# Substitutions in a nanobody against SdhE

The target is the FAD assembly factor SdhE from Hydrogenovibrio.

Target sequence: MYQLLTPTWQILTEELQRKALANACRRGNAETEVLLKPYVSQLKNEDERILFARLLEQEDQALFEWMMDEMQAPDEFRELIRNIRRHYLQVEGSF

Starting nanobody, numbered sequentially along the chain: DVQLQASGGGSVQAGGSLRLSCVASQNINSFLLVGWYRQVPGSQRERVALIFARRPQYAGSVEGRFTISRDNAKNSIYLQMNNLKPEDSAVYYCRALSEYDYWGQGTQVTVSS

Predicted structure:
Amino acid sequence: MYQLLTPTWQILTEELQRKALANACRRGNAETEVLLKPYVSQLKNEDERILFARLLEQEDQALFEWMMDEMQAPDEFRELIRNIRRHYLQVEGSF
Amino acid sequence: DVQLQASGGGSVQAGGSLRLSCVASQNINSFLLVGWYRQVPGSQRERVALIFARRPQYAGSVEGRFTISRDNAKNSIYLQMNNLKPEDSAVYYCRALSEYDYWGQGTQVTVSS
Repeated sequence: MYQLLTPTWQILTEELQRKALANACRRGNAETEVLLKPYVSQLKNEDERILFARLLEQEDQALFEWMMDEMQAPDEFRELIRNIRRHYLQVEGSF
Repeated sequence: DVQLQASGGGSVQAGGSLRLSCVASQNINSFLLVGWYRQVPGSQRERVALIFARRPQYAGSVEGRFTISRDNAKNSIYLQMNNLKPEDSAVYYCRALSEYDYWGQGTQVTVSS
């Protein structure tokens, strides 16, 4: 389980926050990483980075299942999950 | 809007095989998730076999016995079910997920002892 929102998070620059998030997207399964990692560049502000960090702190199996069905996720993550999937589809649709 | 039509269900003896087909009304090659779920009365739908982010995924109970495949030219998804067991009896639904979530009508599989 990842811990991203430690006391040091608040003193990281935006660039370092993005690097921490990108590294935390590396999980035990490739499907989760393929969906999550491209989305880091889409995070516009710190509130979005914090919500994404909270998502990344969740268990691997739960995250995997939520990417297949956002209705199983806590309410706070559902729109974020839809946005992650939409971004993936835009990238894959370009191929 | 995508229409999904599942077929290929039926009744078989334990140890038998069936092949399910799902035909989509349009190209689903780039969809995030295509595949099969099943449901017995009184239970939630459960994942059976999916192609998710271009990778096959199987429920543990069917791994080694079921194989998902697709034919992109025919907009079709298949489920080859071998060594069927009575606990595989269910309505099987195909699913295709893009920005929108599409489901077929289902096809009944009944496996008798």

All structures and binding outcomes described here come from computation, not measurement.

## Nonpolar side chains in the CDRs

The binder's Leu32, in CDR1, lies against target Leu35, Arg85 and Tyr88. What does L32I do? Predicted binding is weaker than for the starting design, which remains the reference. Isoleucine reaches the same residues, and binder Leu97 gains contact with target Met68, so the contacts do not explain the decline. Branching closer to the backbone may fit less well.

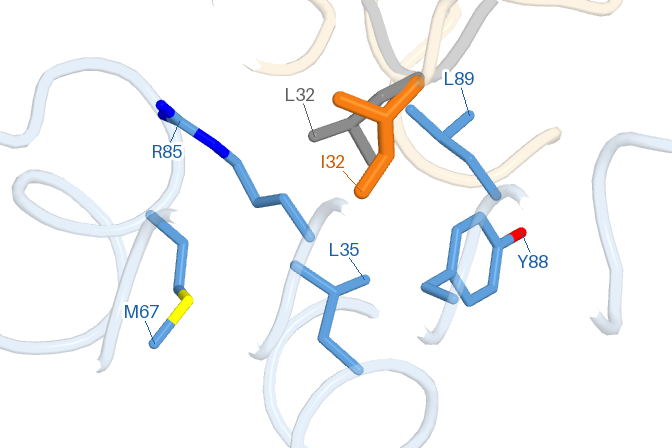
L32I near target Leu35, Arg85 and Tyr88, with the old side chain in gray, the new one in orange and target residues in blue. Here and below, any dashes link polar atoms that lie close in one sampled model; the text goes by what most predictions agree on, which may be fewer bonds.

In CDR2, Phe52 sits among target Glu31, Leu35, Phe64, Met67 and Met68, and Ala53 touches Glu31. Leu97 in CDR3 grazes target Met68 and Arg85. How does F52M+A53F+L97W fare? It scores far below the reference, and no reliable complex is modelled. Losing a well-surrounded ring or adding bulk at the other two sites could be responsible.

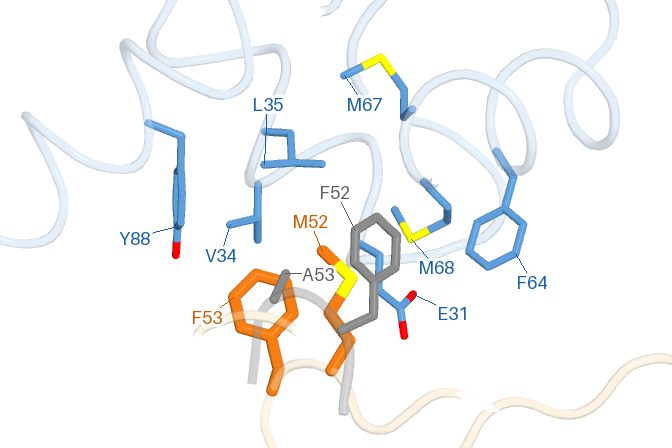
F52M and A53F with target Glu31, Leu35, Phe64, Met67 and Met68.

Binder Leu33 in CDR1 rests on target Met68, which Leu97 also brushes. What follows from L33F+L97F? The pair is predicted to be severely damaging, again leaving the binding mode uncertain. Two rings may crowd the space around Met68, though their effects cannot be separated here.

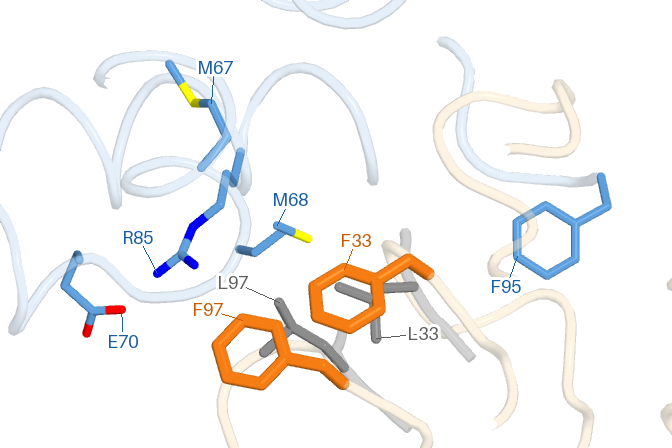
L33F and L97F near target Met67, Met68 and Arg85.

The binder's Ala53 touches only target Glu31. What is the effect of A53L alone? It is expected to enhance affinity, and this variant becomes the reference. Leucine keeps Glu31 and reaches target Leu35, Tyr88 and the C-terminal Phe95, probably filling nonpolar space that a methyl group leaves empty.

Neighboring contacts shift too. Binder Asn29 forms a backbone-to-backbone hydrogen bond with Phe95, Leu32 trades Leu35 and Tyr88 for target Leu89 and Phe95, and framework Arg47 leaves Met68.

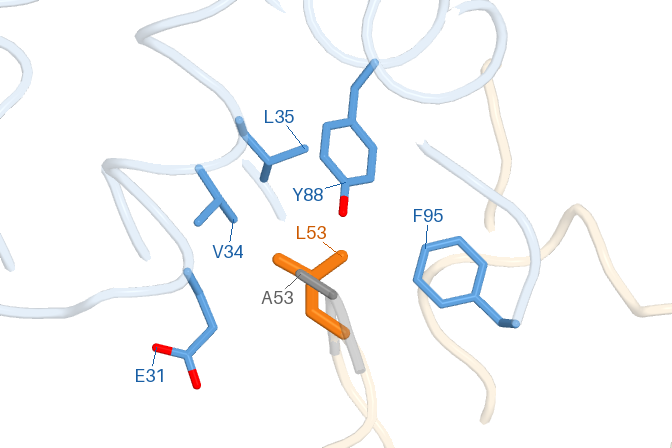
A53L with target Glu31, Val34, Leu35, Tyr88 and Phe95.

Binder Leu97 now lies firmly against target Met68 and Arg85. How does L97F compare on its own? The calculation disfavors it. The ring keeps Arg85 but loses Met68. Binder Ser98 gains target Leu89, but Ser98 and Glu99 lose their backbone hydrogen bonds to Arg85, and binder Tyr100 leaves target Arg82. The larger side chain appears to displace CDR3.

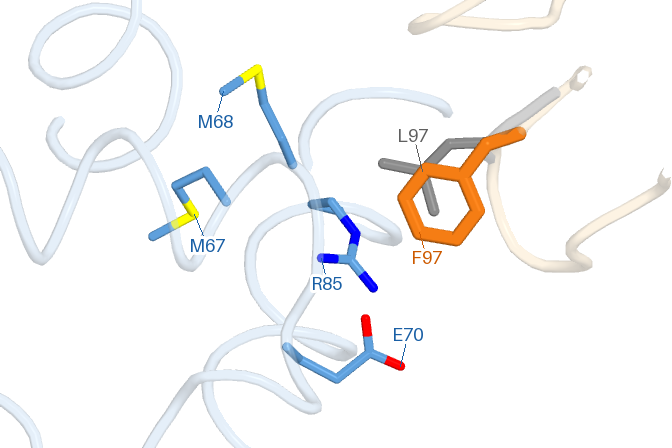
L97F near target Met68 and Arg85.

The binder's Phe52 contacts target Glu31, Leu35, Phe64 and Met68, while Gln57 in CDR2 only skims the last two. What happens with F52V+Q57F? Predicted binding is much weaker, with no dependable placement of the nanobody. Valine probably cannot fill the space of the ring at 52, although neither substitution is isolated.

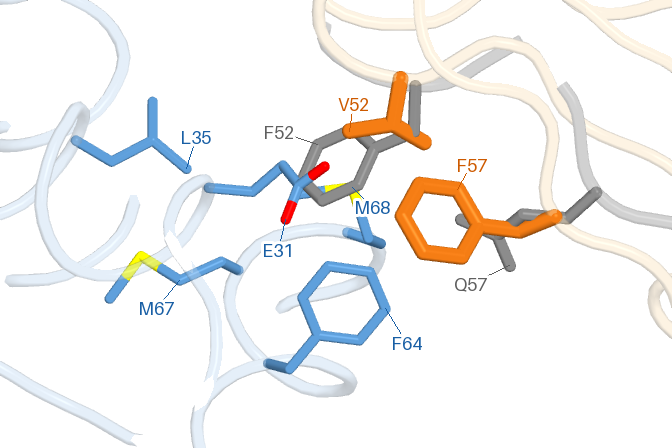
F52V and Q57F with target Glu31, Leu35, Phe64 and Met68.

## Around the target's C-terminal tail

Binder Leu32 contacts target Arg85, Leu89 and Phe95. Arg54 in CDR2 lies on Phe95 and hydrogen-bonds to the backbone of target Ser94, and the backbone of Ser98 in CDR3 bonds to Arg85. Where does L32M+R54P+S98E land? It scores below the reference. Met32 loses Leu89, Pro54 makes no lasting contact, and Glu98 only grazes Leu89. Binder Leu97 also leaves target Met68, and Glu99 loses its bond to Arg85 and its packing on Arg86. The cost may be spread over all three loops.

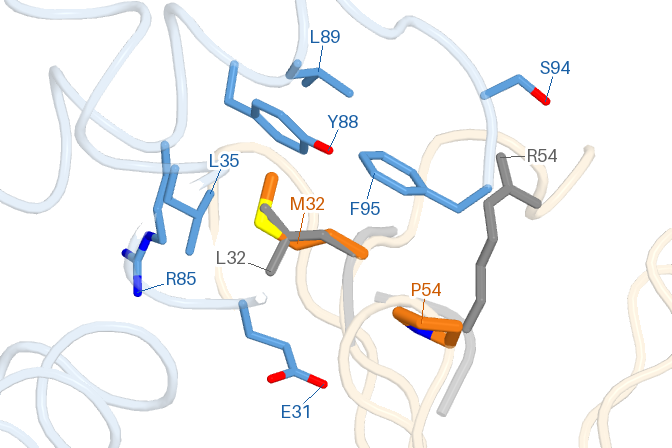
L32M and R54P with target Arg85, Leu89, Ser94 and Phe95.

What does R54V do by itself, given that binder Arg54 touches target Ser94 and Phe95? It is expected to reduce affinity sharply. Valine holds neither residue. Binder Leu53 also loses target Leu35, and the backbone bonds from Ser98 and Glu99 to target Arg85 disappear, suggesting a disturbance beyond the substituted site.

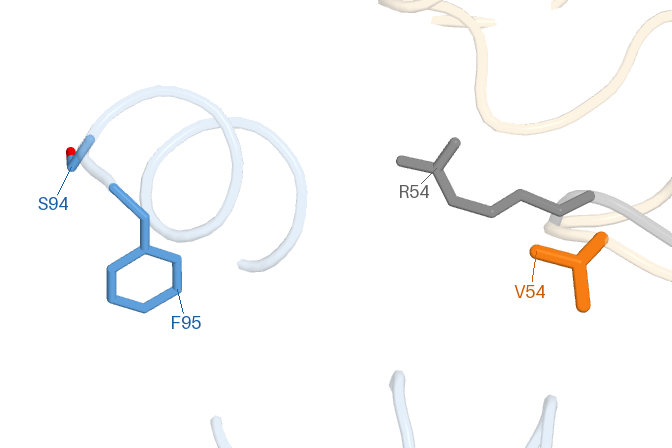
R54V beside target Ser94 and Phe95.

Binder Ile28 in CDR1 has no stable target contact, Arg54 meets the tail, and Tyr100 in CDR3 leans on target Arg82. What comes of I28V+R54G+Y100D? The combination is predicted to be tolerated, about level with the reference, and is not carried forward. None of the new residues holds the target. The CDR3 backbone bonds to Arg85 are lost, as is a bond from binder Asn72 to the backbone of target Phe95.

The contacts do not explain this result, but it shows that losing Arg54 need not be costly. Glycine may allow a loop shape that valine hinders, or the other substitutions may compensate.

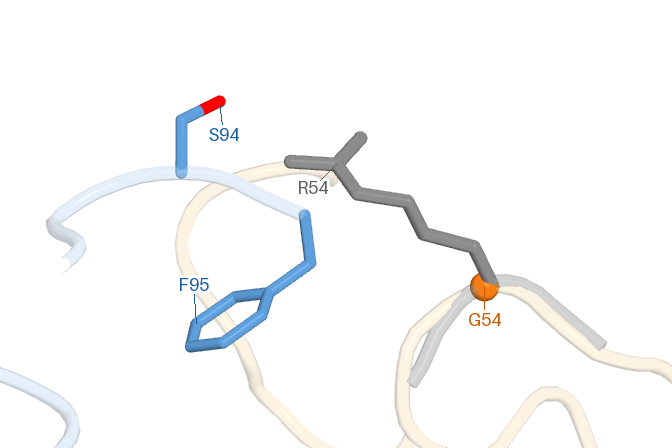
R54G beside target Ser94 and Phe95.

With binder Leu32 against target Arg85, Leu89 and Phe95, what is the result of L32Y? The calculation strongly disfavors it. Tyrosine keeps these partners and adds a hydrogen bond to Arg85, but binder Leu97 loses target Met68, and Ser98 and Glu99 lose their backbone bonds to Arg85. The ring is probably too bulky, and a new hydrogen bond does not make up for a poorer fit.

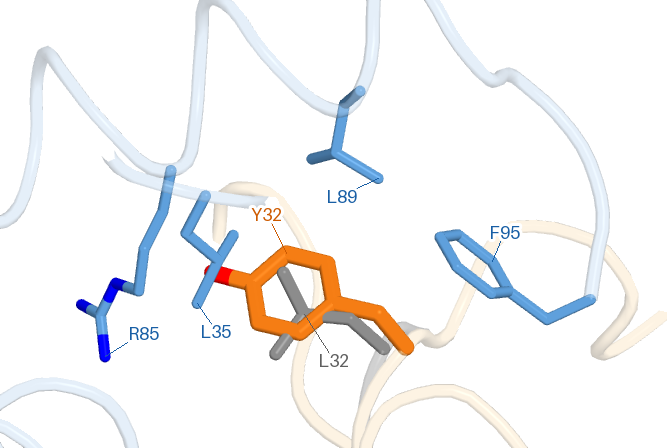
L32Y with target Leu35, Arg85, Leu89 and Phe95.

## CDR3, position 57 and the target's charged residues

In CDR3, Ser98 bonds through its backbone to target Arg85, and Asp101 sits near the like-charged target Asp69. How does S98H+D101R perform? Predicted binding is weaker. Arg101 packs against Asp69 and forms a salt bridge with it, while His98 touches target Leu89 and loses the Arg85 bond. That loss may outweigh the new charge pair, but either substitution could be the cause.

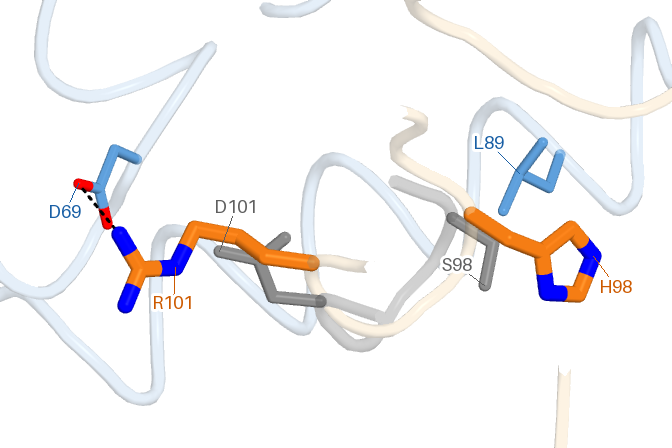
S98H and D101R with target Asp69 and Leu89.

Binder Leu33 touches target Met68, and Tyr100 touches target Arg82. Binder Glu99 packs and forms a salt bridge with target Arg86, and its backbone bonds to Arg85. What about L33F+E99D+Y100W? This variant scores far below the reference. Phe33 keeps Met68, but Asp99 only brushes Arg86 and Leu89, and Trp100 has no persistent contact.

Binder Ser98 loses its Arg85 bond, and Arg55 trades a salt bridge with target Glu31 for simple packing. Leu53 gains target Val34 and Asp101 moves away from Asp69, without rescuing the variant. Aspartate may be too short to pair with Arg86, though the larger rings could also contribute.

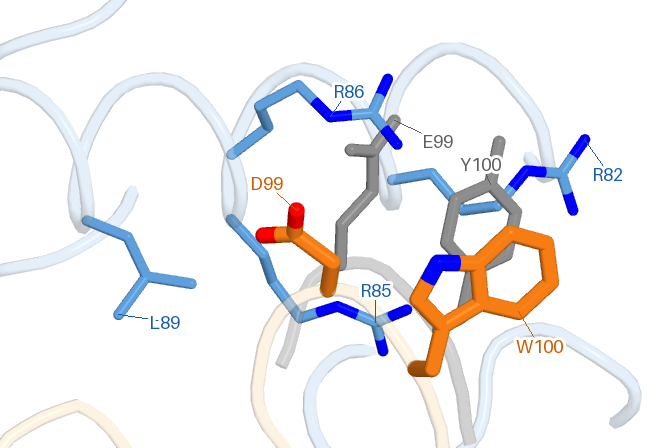
E99D and Y100W near target Arg82, Arg85, Arg86 and Leu89.

Binder Ile28 makes no regular contact, Gln57 lightly touches target Phe64 and Met68, and Ser98 has its backbone bond to target Arg85. What does I28V+Q57R+S98T bring? It is predicted to be advantageous and becomes the reference. Arg57 lies against Phe64 and forms a salt bridge with target Glu31. Thr98 preserves the Arg85 bond, Val28 stays off the target, and binder Asn72 loses its bond to Phe95. The longer reach at 57 is a plausible source of the gain, but it is not tested alone.

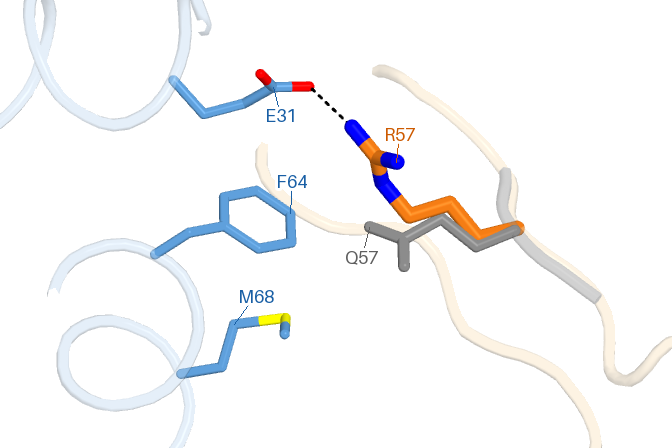
Q57R with target Glu31, Phe64 and Met68.

Binder Tyr100 still rests on target Arg82. What does Y100D do as a single substitution? It is expected to reduce affinity. Aspartate only skims Arg82 and Arg85 despite its complementary charge, so the ring's broad surface may be more useful here. The earlier variant containing Y100D was neutral, which suggests that the cost depends on the surrounding sequence.

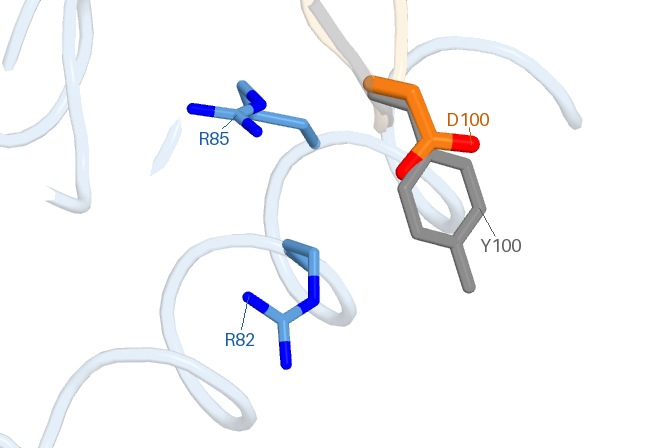
Y100D near target Arg82 and Arg85.

Binder Arg57 pairs with target Glu31 and touches Phe64, while Asp101 remains close to target Asp69. How does R57F+D101T compare? The calculation favors it, making it the reference. Phe57 gives up the salt bridge but keeps Phe64, and Thr101 has no steady partner. Ring-on-ring packing, relief of charge repulsion, or both may help. Phe57 is evidently acceptable here, which points toward F52V as the likelier problem in F52V+Q57F.

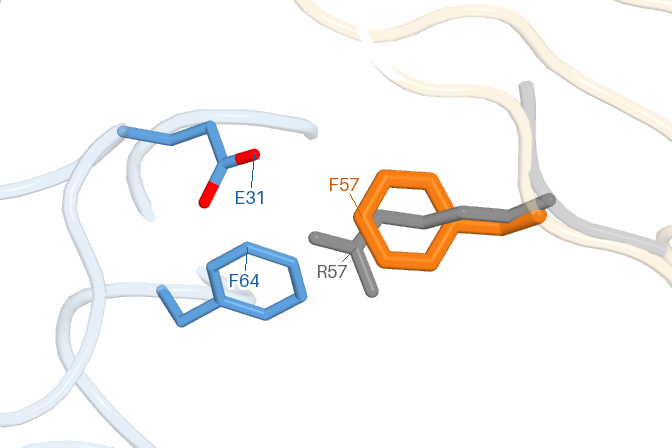
R57F with target Glu31 and Phe64.

## CDR1 and CDR2 opposite Glu31 and Phe95

Arg55 in CDR2 forms a salt bridge with target Glu31. What is the consequence of R55P? Predicted binding is far weaker. Proline makes no lasting contact, and binder Asn29 and Leu32 both lose target Phe95, although Thr101 gains hydrogen bonds to target Glu70. Both the missing charge and proline's constraint on the backbone are likely contributors.

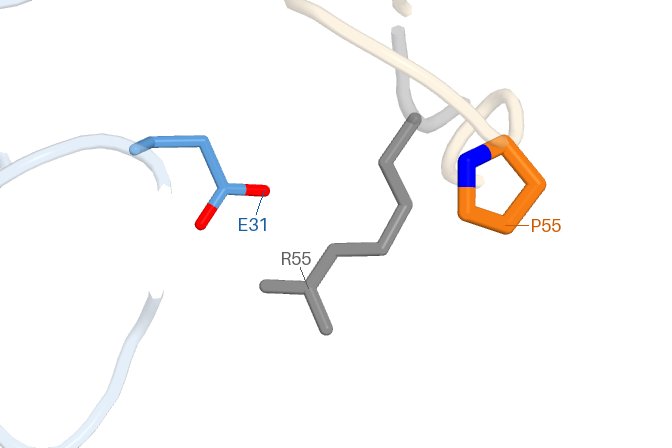
R55P beside target Glu31.

Binder Leu32 is now surrounded by target Leu35, Arg85, Tyr88, Leu89 and Phe95. How does L32F fare? It is predicted to be highly damaging. The ring touches the same residues, and binder Arg54 regains its bond to target Ser94, but Asn29 loses packing on Phe95 and Leu53 loses Tyr88. As with tyrosine, extra bulk seems to push neighbors out of place.

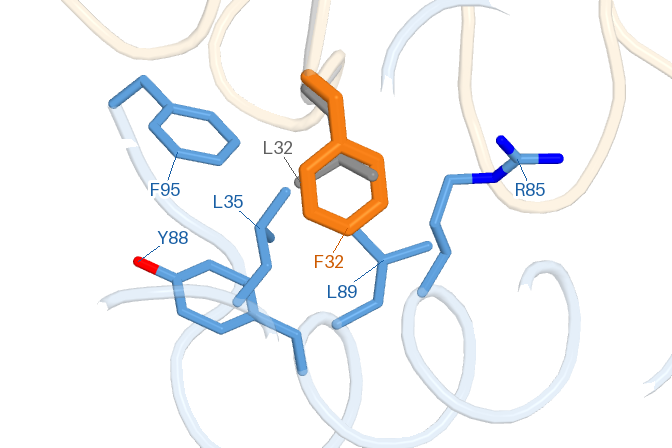
L32F among target Leu35, Arg85, Tyr88, Leu89 and Phe95.

Ser30 in CDR1 makes only glancing contact with target Leu89 and Gly93. What does S30M do? It scores about the same as the reference and is not kept. Methionine merely brushes Leu89 and Phe95, consistent with a position at the rim of the interface.

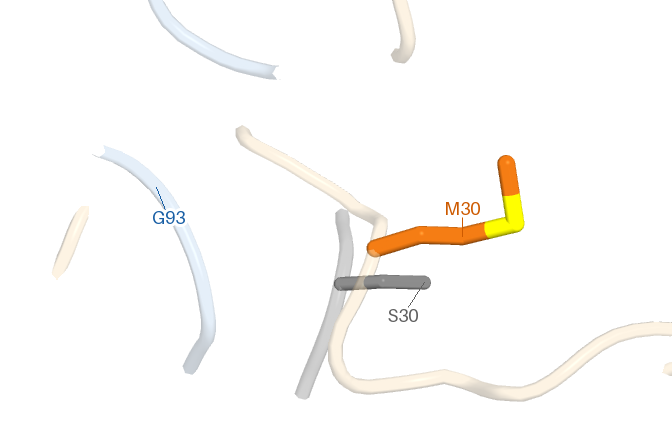
S30M near target Gly93.

Binder Leu32 lies among target Leu35, Arg85, Tyr88, Leu89 and Phe95. Phe52 meets target Glu31, Leu35, Phe64, Met67 and Met68, and Arg54 rests on Phe95. What results from L32Y+F52M+R54L? It is expected to reduce affinity greatly, and no trustworthy complex emerges. L32Y was already strongly disfavored alone, and losing the ring at 52 may add to the damage.

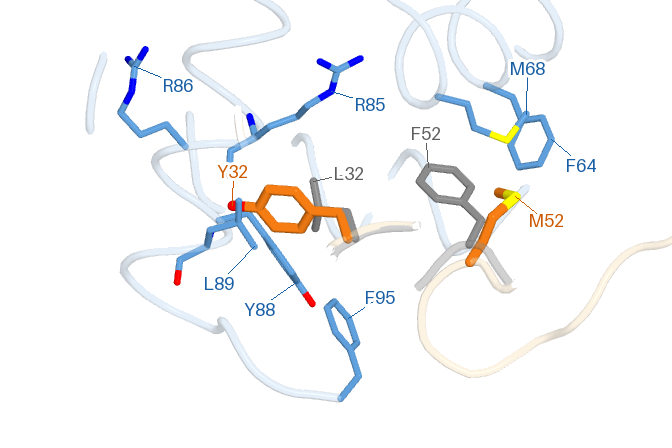
L32Y and F52M, with the variant laid onto the earlier design's pose, near target Phe64, Met68, Arg85, Tyr88 and Phe95.

## What SdhE asks of a binder

The best design carries I28V+A53L+Q57F+S98T+D101T. It scores far above the starting nanobody, and its interface is modelled with confidence.

Final sequence: DVQLQASGGGSVQAGGSLRLSCVASQNVNSFLLVGWYRQVPGSQRERVALIFLRRPFYAGSVEGRFTISRDNAKNSIYLQMNNLKPEDSAVYYCRALTEYTYWGQGTQVTVSS

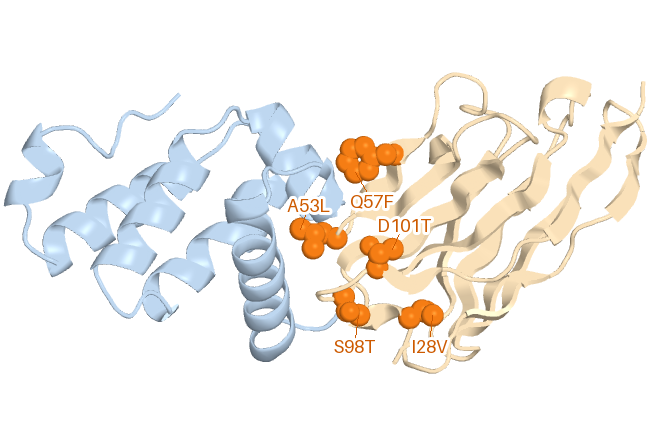
The final complex, with the target in pale blue, the binder in pale orange and side chains that differ from the start as orange spheres.

The predictions favor a closely fitted nonpolar core. Leucine at binder positions 32 and 53 packs against target Leu35, Tyr88 and Phe95, and A53L is the only gain traced to a single substitution. Binder Phe52 and Phe57 meet target Phe64, while Leu33, Leu50, Phe52 and Leu97 gather around target Met68. Every variant replacing Phe52 or Leu33 is strongly disfavored, though each carries other substitutions too.

Around this core, the calculation favors keeping binder Arg55 paired with target Glu31, and Glu99 and Tyr100 against target Arg82, Arg85 and Arg86. The final model also has binder Arg47 paired with target Glu65, Arg95 bonded to the backbone of Met68, and Asn29 bonded to the backbone of Phe95. Threonine is acceptable at binder positions 98 and 101, and position 30 tolerates methionine.

The predictions argue against rings at binder positions 32 and 97, isoleucine at 32, valine at 54, proline at 55, and aspartate alone at 100. A new hydrogen bond or salt bridge offers little predicted benefit when it comes at the expense of the surrounding fit.